Engineering a nanobody against a DUF3293 domain-containing protein

The target was a DUF3293 domain-containing protein from an Actinomycetes bacterium.

Target sequence: MQPEEISAELLAMYGETVVEIFLDGETLSYQELHAIWKCDFYMITAANPYSQLLTDEENKARNQSLHVELSNISELILPAIGRDQSSDWSEHGWVLPSRDPSPLIDLARKFQQNAIFKFSEGGKQVISCL

Starting nanobody, numbered sequentially along the chain: QVQLQESGGGLVQAGGSLRLSCAASGHTKSIAYVGWFRQAPGKEREFVGAIVTKPGYTSYADSVKDRFTISRDNAKNTVYLEMNNLKPEDTAVYYCAATRSSGADVRDPNDFEYWGQGTQVTVSS

In silico complex, binder last:
């Protein structure tokens, strides 16, 4: 059911993931968004629960359900895509500001996700939700 | 220009185990998914399971879930299908397939560009 830990291969992939954030028709890096928001923010997805590959339609429905839940936490939610740099792999998700990752970790667990990303002035951090 | 070769098929008693290999050669770096399909006589080719090349996520048909496991050996460009608790209904020719398309539906054999020749698995009762 729930994995005991994130595999070394998956952790390496998370570290190499580039996040594209969509704001007002523009594609931003997390550095560019940080310059605008000037606060910590997070990326969270509902796609591919516990590393099980789902169809695009299934993942879209899951991400729509996640968005409803995130709306209770923030009015500021941007669509985002996490992309692997060495392949065409990508996953859709959401970016939102937060002072506290705990509600996001709880939601990630509800949607059976291994991790979320935190973005701060110091860069991207992978936060285990397992 | 990818070539796939299955191996490891054979005859096994019900309840037994077997590991199939799919060795890939050629321009393998562009492969997004590797899938396993099977075809019994008189039936259509059916999805068994798949793995995304990176980050290694897997998907399985309900009929084989919890009995079959797909893994990859990065050093050998080889994908494996470990089959446990085999049943007579698992008897089929097993094919590995690959596609470059990250948008492919891995359950649909028509979305796969490259196919191996197949290896026979026969499960006796």
């Amino acid at each position: 059911m729930q994995p005991e830990e994130i595999s070394a291969e998956l952790l390496a992939m998370y570290g190499e993931t580039v996040v594209e954030i969509f704001l007002d028709g523009e594609t931003l890096s997390y550095q560019e968004l940080h310059a605008i928001w000037k606060c910590d923010f997070y990326m969270i997805t509902a796609a591919n629960p516990y590393s099980q590959l789902l169809t695009d339609e299934e993942n879209k429905a899951r991400n729509q359900s996640l968005h409803v839940e995130l709306s209770n936490i923030s009015e500021l939610i941007l669509p985002a895509i996490g992309r692997d740099q060495s392949s065409d792999w990508s996953e859709h998700g959401w970016v939102l500001p937060s002072r506290d990752p705990s509600p996001l970790i709880d939601l990630a667990r509800k949607f059976q996700q291994n991790a979320i990303f935190k973005f701060s002035e110091g860069g991207k951090q992978v936060i285990s939700c397992l | 220009q990818v070539q796939l070769q299955e191996s490891g098929g054979g005859l096994v008693q019900a309840g037994g185990s077997l590991r199939l290999s799919c060795a890939a050669s050629g321009h393998t770096k562009s492969i997004a998914y590797v899938g396993w399909f099977r075809q019994a006589p008189g039936k259509e080719r059916e999805f068994v399971g798949a793995i995304v090349t990176k980050p290694g996520y897997t998907s399985y048909a309900d009929s084989v879930k919890d009995r079959f496991t797909i893994s990859r050996d990065n050093a050998k460009n080889t994908v494996y299908l470990e089959m446990n608790n085999l049943k007579p209904e698992d008897t089929a020719v097993y094919y590995c397939a690959a596609t470059r398309s990250s948008g492919a539906d891995v359950r649909d054999p028509n979305d796969f560009e490259y196919w191996g020749q197949g290896t026979q698995v026969t499960v006796s009762s």

Every structure, and every gain or loss of binding described here, was computed rather than measured.

The first mutant combined A32V in CDR1 with K54S in CDR2, and its predicted binding was stronger. A32 had made no lasting contact, whereas the larger valine rested against target W89. K54 had formed salt bridges with target E16 and D84 and a hydrogen bond to S86. Serine gave these up for a hydrogen bond to D84 and a backbone-mediated one to S87. Binder Y33 also gained packing and a hydrogen bond with W89. Better enclosure of this tryptophan may have outweighed the lost charge pairs, although neither swap could be credited alone. This mutant became the template, the best design so far and the basis for further swaps.

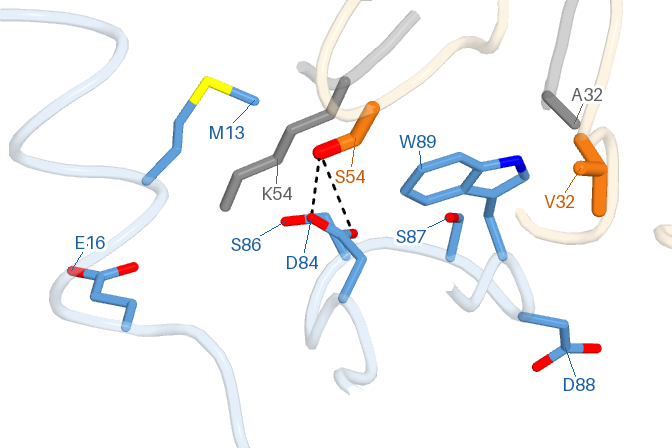
A32V and K54S near target D84, S87 and W89, with old side chains gray, new ones orange and target residues blue. Dashes in these pictures mark polar contacts in a single prediction; the text follows the consensus of the predictions, so the two can differ.

V32I was paired with S102G in CDR3, and predicted binding was much weaker. V32 had lain against target W89, while S102 had only grazed D56, D88 and W89. No reliable pose emerged, so the new contacts were unknown. Isoleucine may have crowded the tryptophan, or glycine may have loosened the loop.

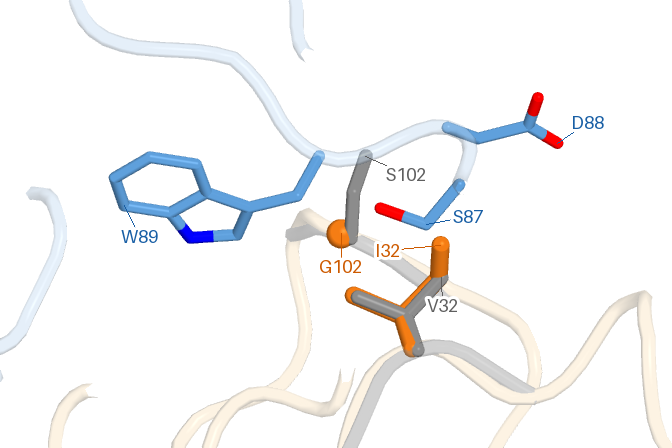
V32I and S102G overlaid on the template's pose, near target D88 and W89.

Y33R with P55L was far inferior by the score. Y33 had contacted target L53 and W89, and P55, in CDR2, had touched M13 and W89. The mutant could not be placed with confidence. Exchanging an aromatic ring for a charge between two hydrophobic residues was a plausible cause, but the leucine might also have contributed.

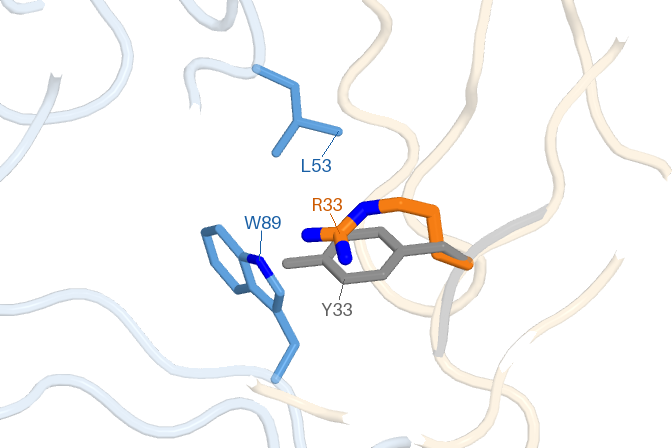
Y33R overlaid on the template's pose, beside target L53 and W89.

The single swap V52L in CDR2 made predicted binding much weaker. Valine had sat against target W89, and with leucine the binding mode became uncertain. Both are hydrophobic, so the result suggested a site sensitive to size and branching.

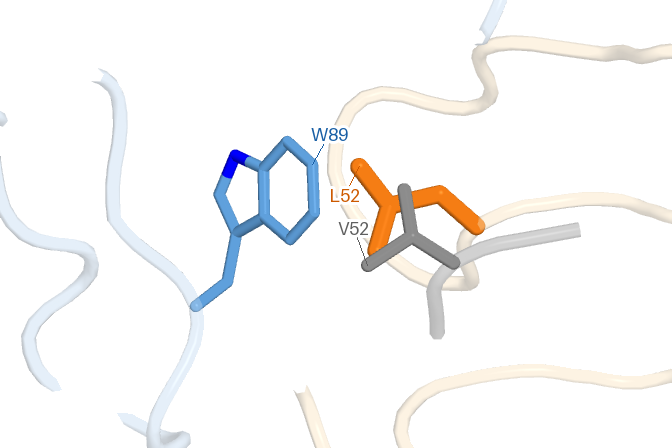
V52L beside target W89.

T53D and S54Y, neighbors in CDR2, gave a far inferior score. T53 had only brushed target S87, while S54 had hydrogen-bonded to D84 and S87. No dependable complex was obtained. The aspartate may have been repelled by this acidic region, and tyrosine may have been too bulky to replace serine.

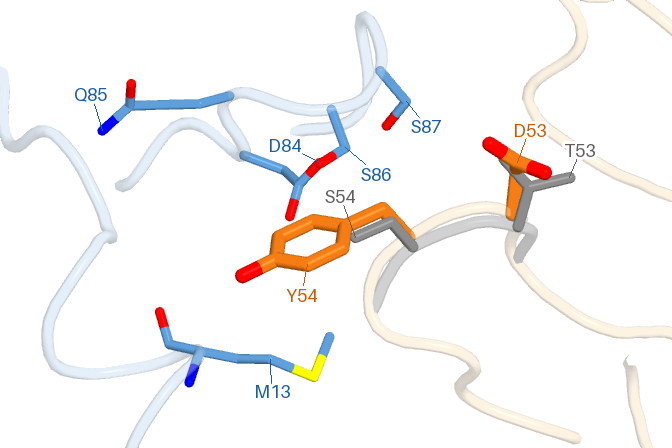
T53D and S54Y overlaid on the template's pose, near target D84, S86 and S87.

With S54V and S59I, predicted binding was again much weaker, and the pose was unresolved. Valine lacked a hydroxyl to offer target D84. Isoleucine added bulk in CDR2 where S59 had met target L53. Either change could have been responsible.

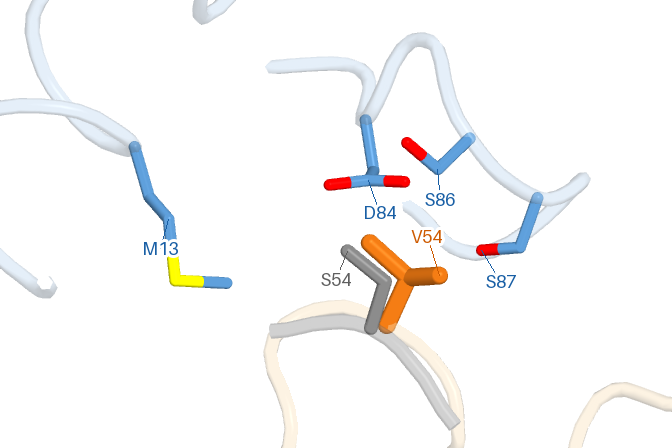
S54V overlaid on the template's pose, near target D84 and S87.

The mutant carrying S59Y and S102T scored far below the template. The two serines had made contact with target L53 and, faintly, with the region around D88. Without a trustworthy pose, crowding of L53 by the large ring remained only one possible explanation.

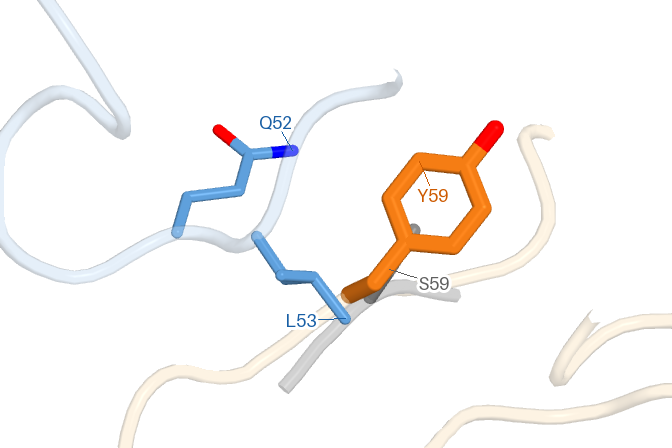
S59Y near target Q52 and L53.

Predicted binding became much weaker with Y57I and T58V in CDR2. Y57 had spanned target N48, S51, L53 and W89, and the backbone of T58 had hydrogen-bonded to that of L53. The mutant found no convincing placement. Valine keeps the same backbone groups, so loss of the broad tyrosine ring seemed the likelier cause, though the swaps were not separated.

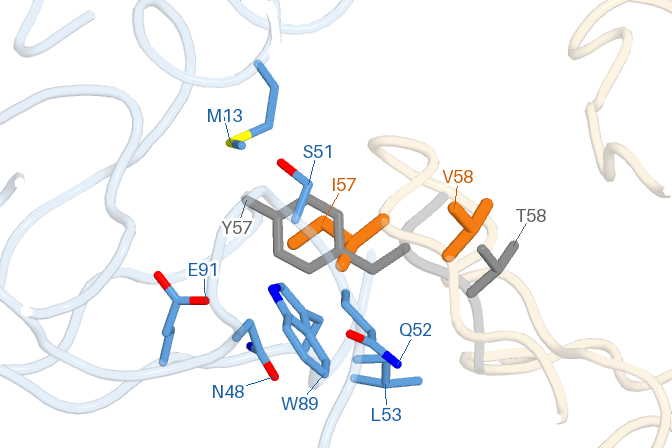
Y57I and T58V near target N48, S51, L53 and W89.

S59T together with T99V in CDR3 proved far superior by the score. Threonine kept serine's contact with target L53 while adding a methyl group, and position 99 had no stable contact before or after. Binder Y57 gained a hydrogen bond to target Y14. However, the hydrogen bonds from Y33 to target W89 and from S54 to target S87 disappeared, as did a salt bridge from R107 to target E58. These contacts did not explain so large a gain; a snugger fit at L53 or a better-supported CDR3 was conceivable. Both swaps entered the template.

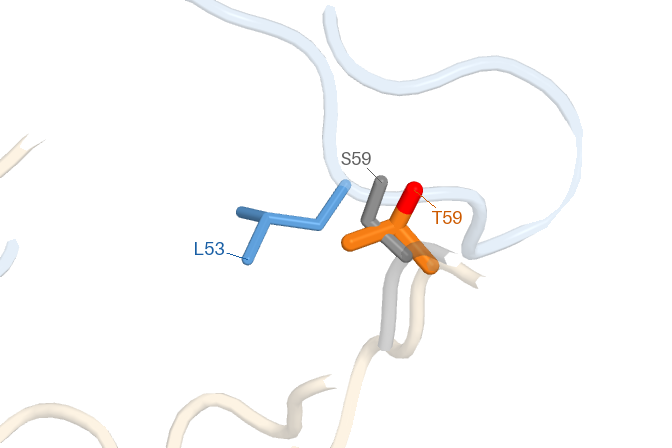
S59T beside target L53.

Combining V32L and Y33I left predicted binding much weaker. The original pair had covered target W89, with Y33 also reaching L53, and the replacements yielded no credible pose. Hydrophobic character alone was apparently insufficient in this part of CDR1.

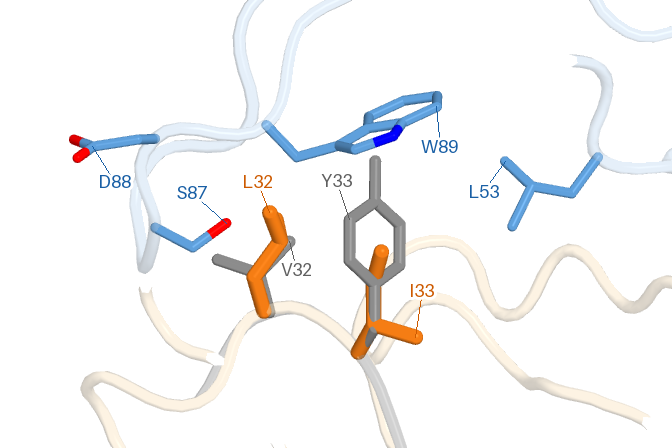
V32L and Y33I overlaid on the template's pose, near target L53 and W89.

V52R with S54Q was far inferior by the score and could not be positioned reliably. Arginine put a long, charged chain where valine had met target W89, a poor match given that even leucine had been rejected. Glutamine could in principle hydrogen-bond to D84 as serine had, but its own effect was unknown.

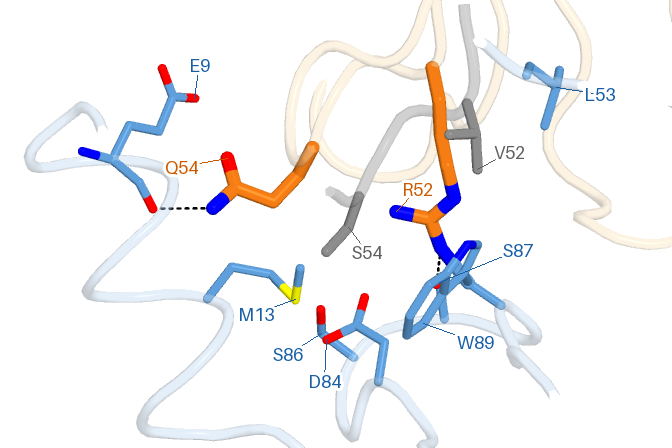
V52R and S54Q near target D84 and W89.

For S54M with R107T in CDR3, predicted binding was weaker. Methionine lay against target M13 and D84 but lost serine's hydrogen bond to D84. R107 had lightly touched target L53 and T55, whereas threonine made no persistent contact. Binder V106 also lost its contact with L53, while S102 gained hydrogen bonds to target D88. The new interactions apparently did not repay the losses.

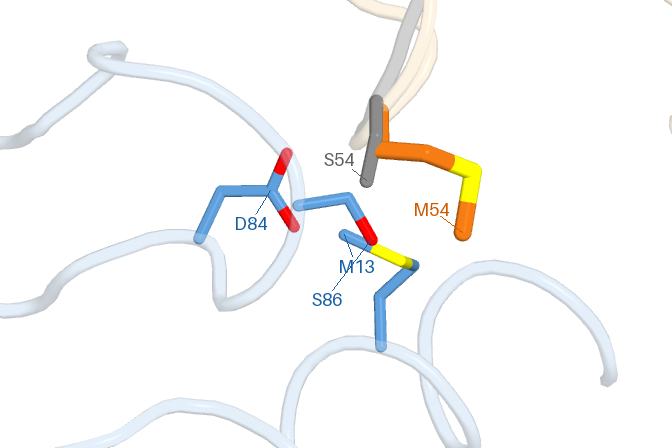
S54M near target M13, D84 and S86.

P55M, made alone, gave stronger predicted binding. Proline had contacted target M13 and W89; methionine kept both and reached Y14 as well. Its long, flexible, nonpolar chain probably filled the space between the target's helix and the tryptophan more fully. Elsewhere in the binder, V52 gained contact with target L53 and S102 formed hydrogen bonds to D88, while Y57 lost its bond to Y14. M55 was kept in the template.

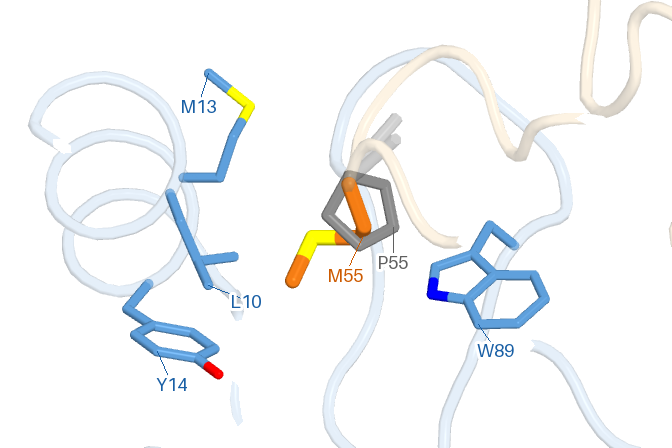
P55M among target L10, M13, Y14 and W89.

The pair V32S and Y33L produced much weaker predicted binding and no well-defined pose. V32 had by then contacted target D88 and W89, and Y33 still bridged L53 and W89. A small polar residue and a nonaromatic one presumably covered this surface less well.

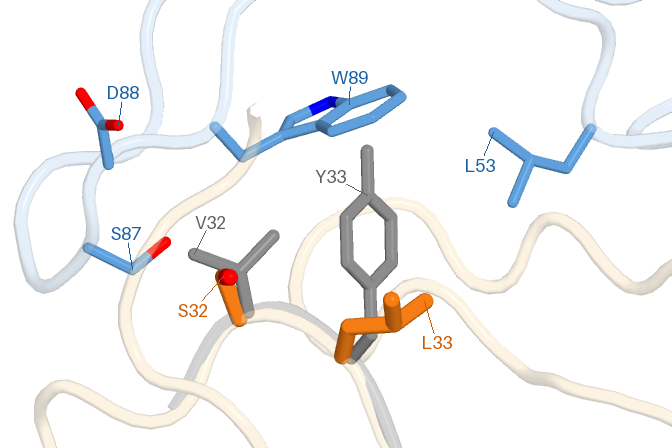
V32S and Y33L overlaid on the template's pose, near target L53, D88 and W89.

S54K with M55V was inferior by the score. Lysine replaced serine's hydrogen bond with a salt bridge to target D84, bonded to S86 and touched M13. Valine contacted L10 and W89 but lost methionine's reach to M13 and Y14. The restored charge pair thus brought no net benefit, perhaps because the shorter residue at 55 left the hydrophobic patch underfilled.

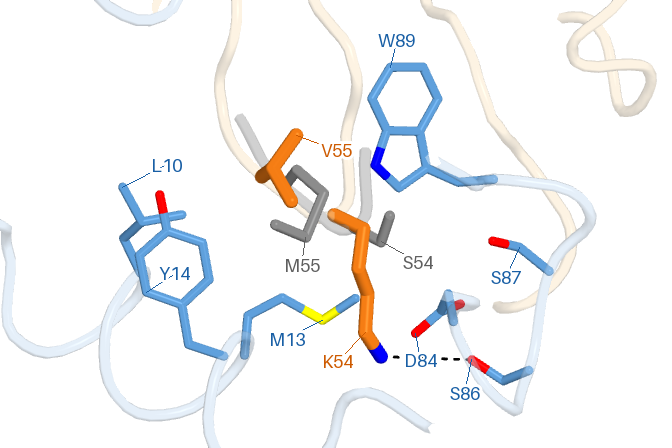
S54K and M55V near target M13, Y14, D84 and W89.

When V52A was combined with E113D in CDR3, predicted binding was much weaker. Alanine scarcely reached target L53 and W89, both of which valine had contacted, and position 113 made no regular contact in either form. Binder S102 lost its interactions with D88. New contacts from S54 to target D84 and from R107 to target E58 did not compensate. A gap at position 52 was the simplest interpretation, although an indirect effect of E113D remained possible.

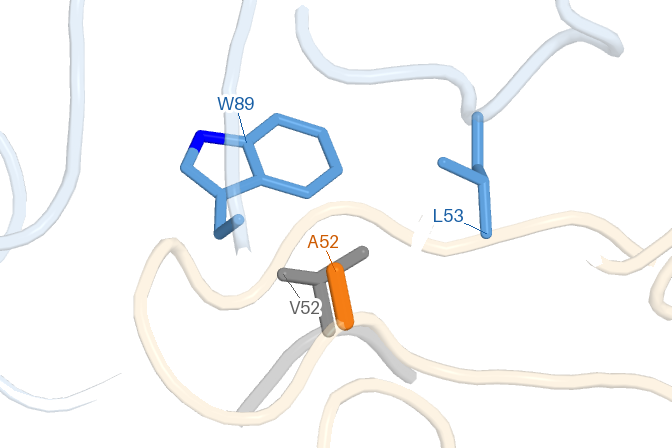
V52A beside target L53 and W89.

The best design carried A32V, K54S, P55M, S59T and T99V. Its modelled interface was confident, and its predicted binding was much stronger than that of the starting nanobody.

Final sequence: QVQLQESGGGLVQAGGSLRLSCAASGHTKSIVYVGWFRQAPGKEREFVGAIVTSMGYTTYADSVKDRFTISRDNAKNTVYLEMNNLKPEDTAVYYCAAVRSSGADVRDPNDFEYWGQGTQVTVSS

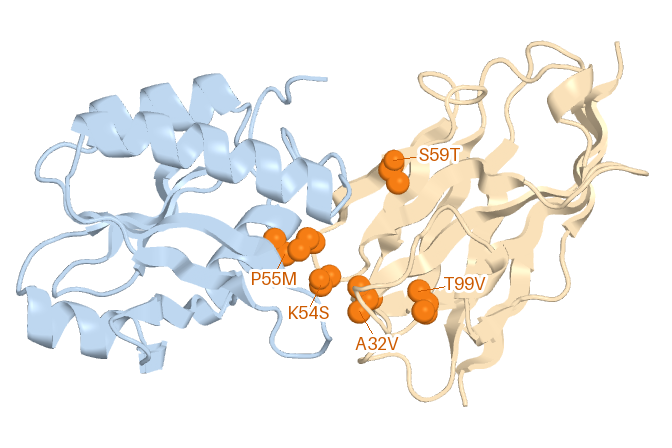
The final complex, with the target pale blue, the binder pale orange and side chains that differ from the start as orange spheres.

The predictions favored a binder that closely enclosed target W89 and L53. Valines at 32 and 52 and tyrosines at 33 and 57 surrounded the tryptophan, and methionine at 55 extended this surface to target M13 and Y14. Binder Y33, V52, Y57, T59 and V106 covered L53. Around this core, the small hydroxyl side chains of S54 and S102 hydrogen-bonded to target D84 and D88, the T58 backbone paired with target S51 and L53, and framework R72 formed a salt bridge with target E9. V99 accompanied the large gain without a steady contact of its own.

The predictions disfavored enlarging position 52. Less certainly, because the swaps came in pairs, they argued against shrinking 52 or 55, replacing V32 or either tyrosine, adding bulk at 54 or 59, and placing charge against W89. Overall, they favored closely fitted nonpolar and aromatic side chains at the center and small polar ones at the acidic edge.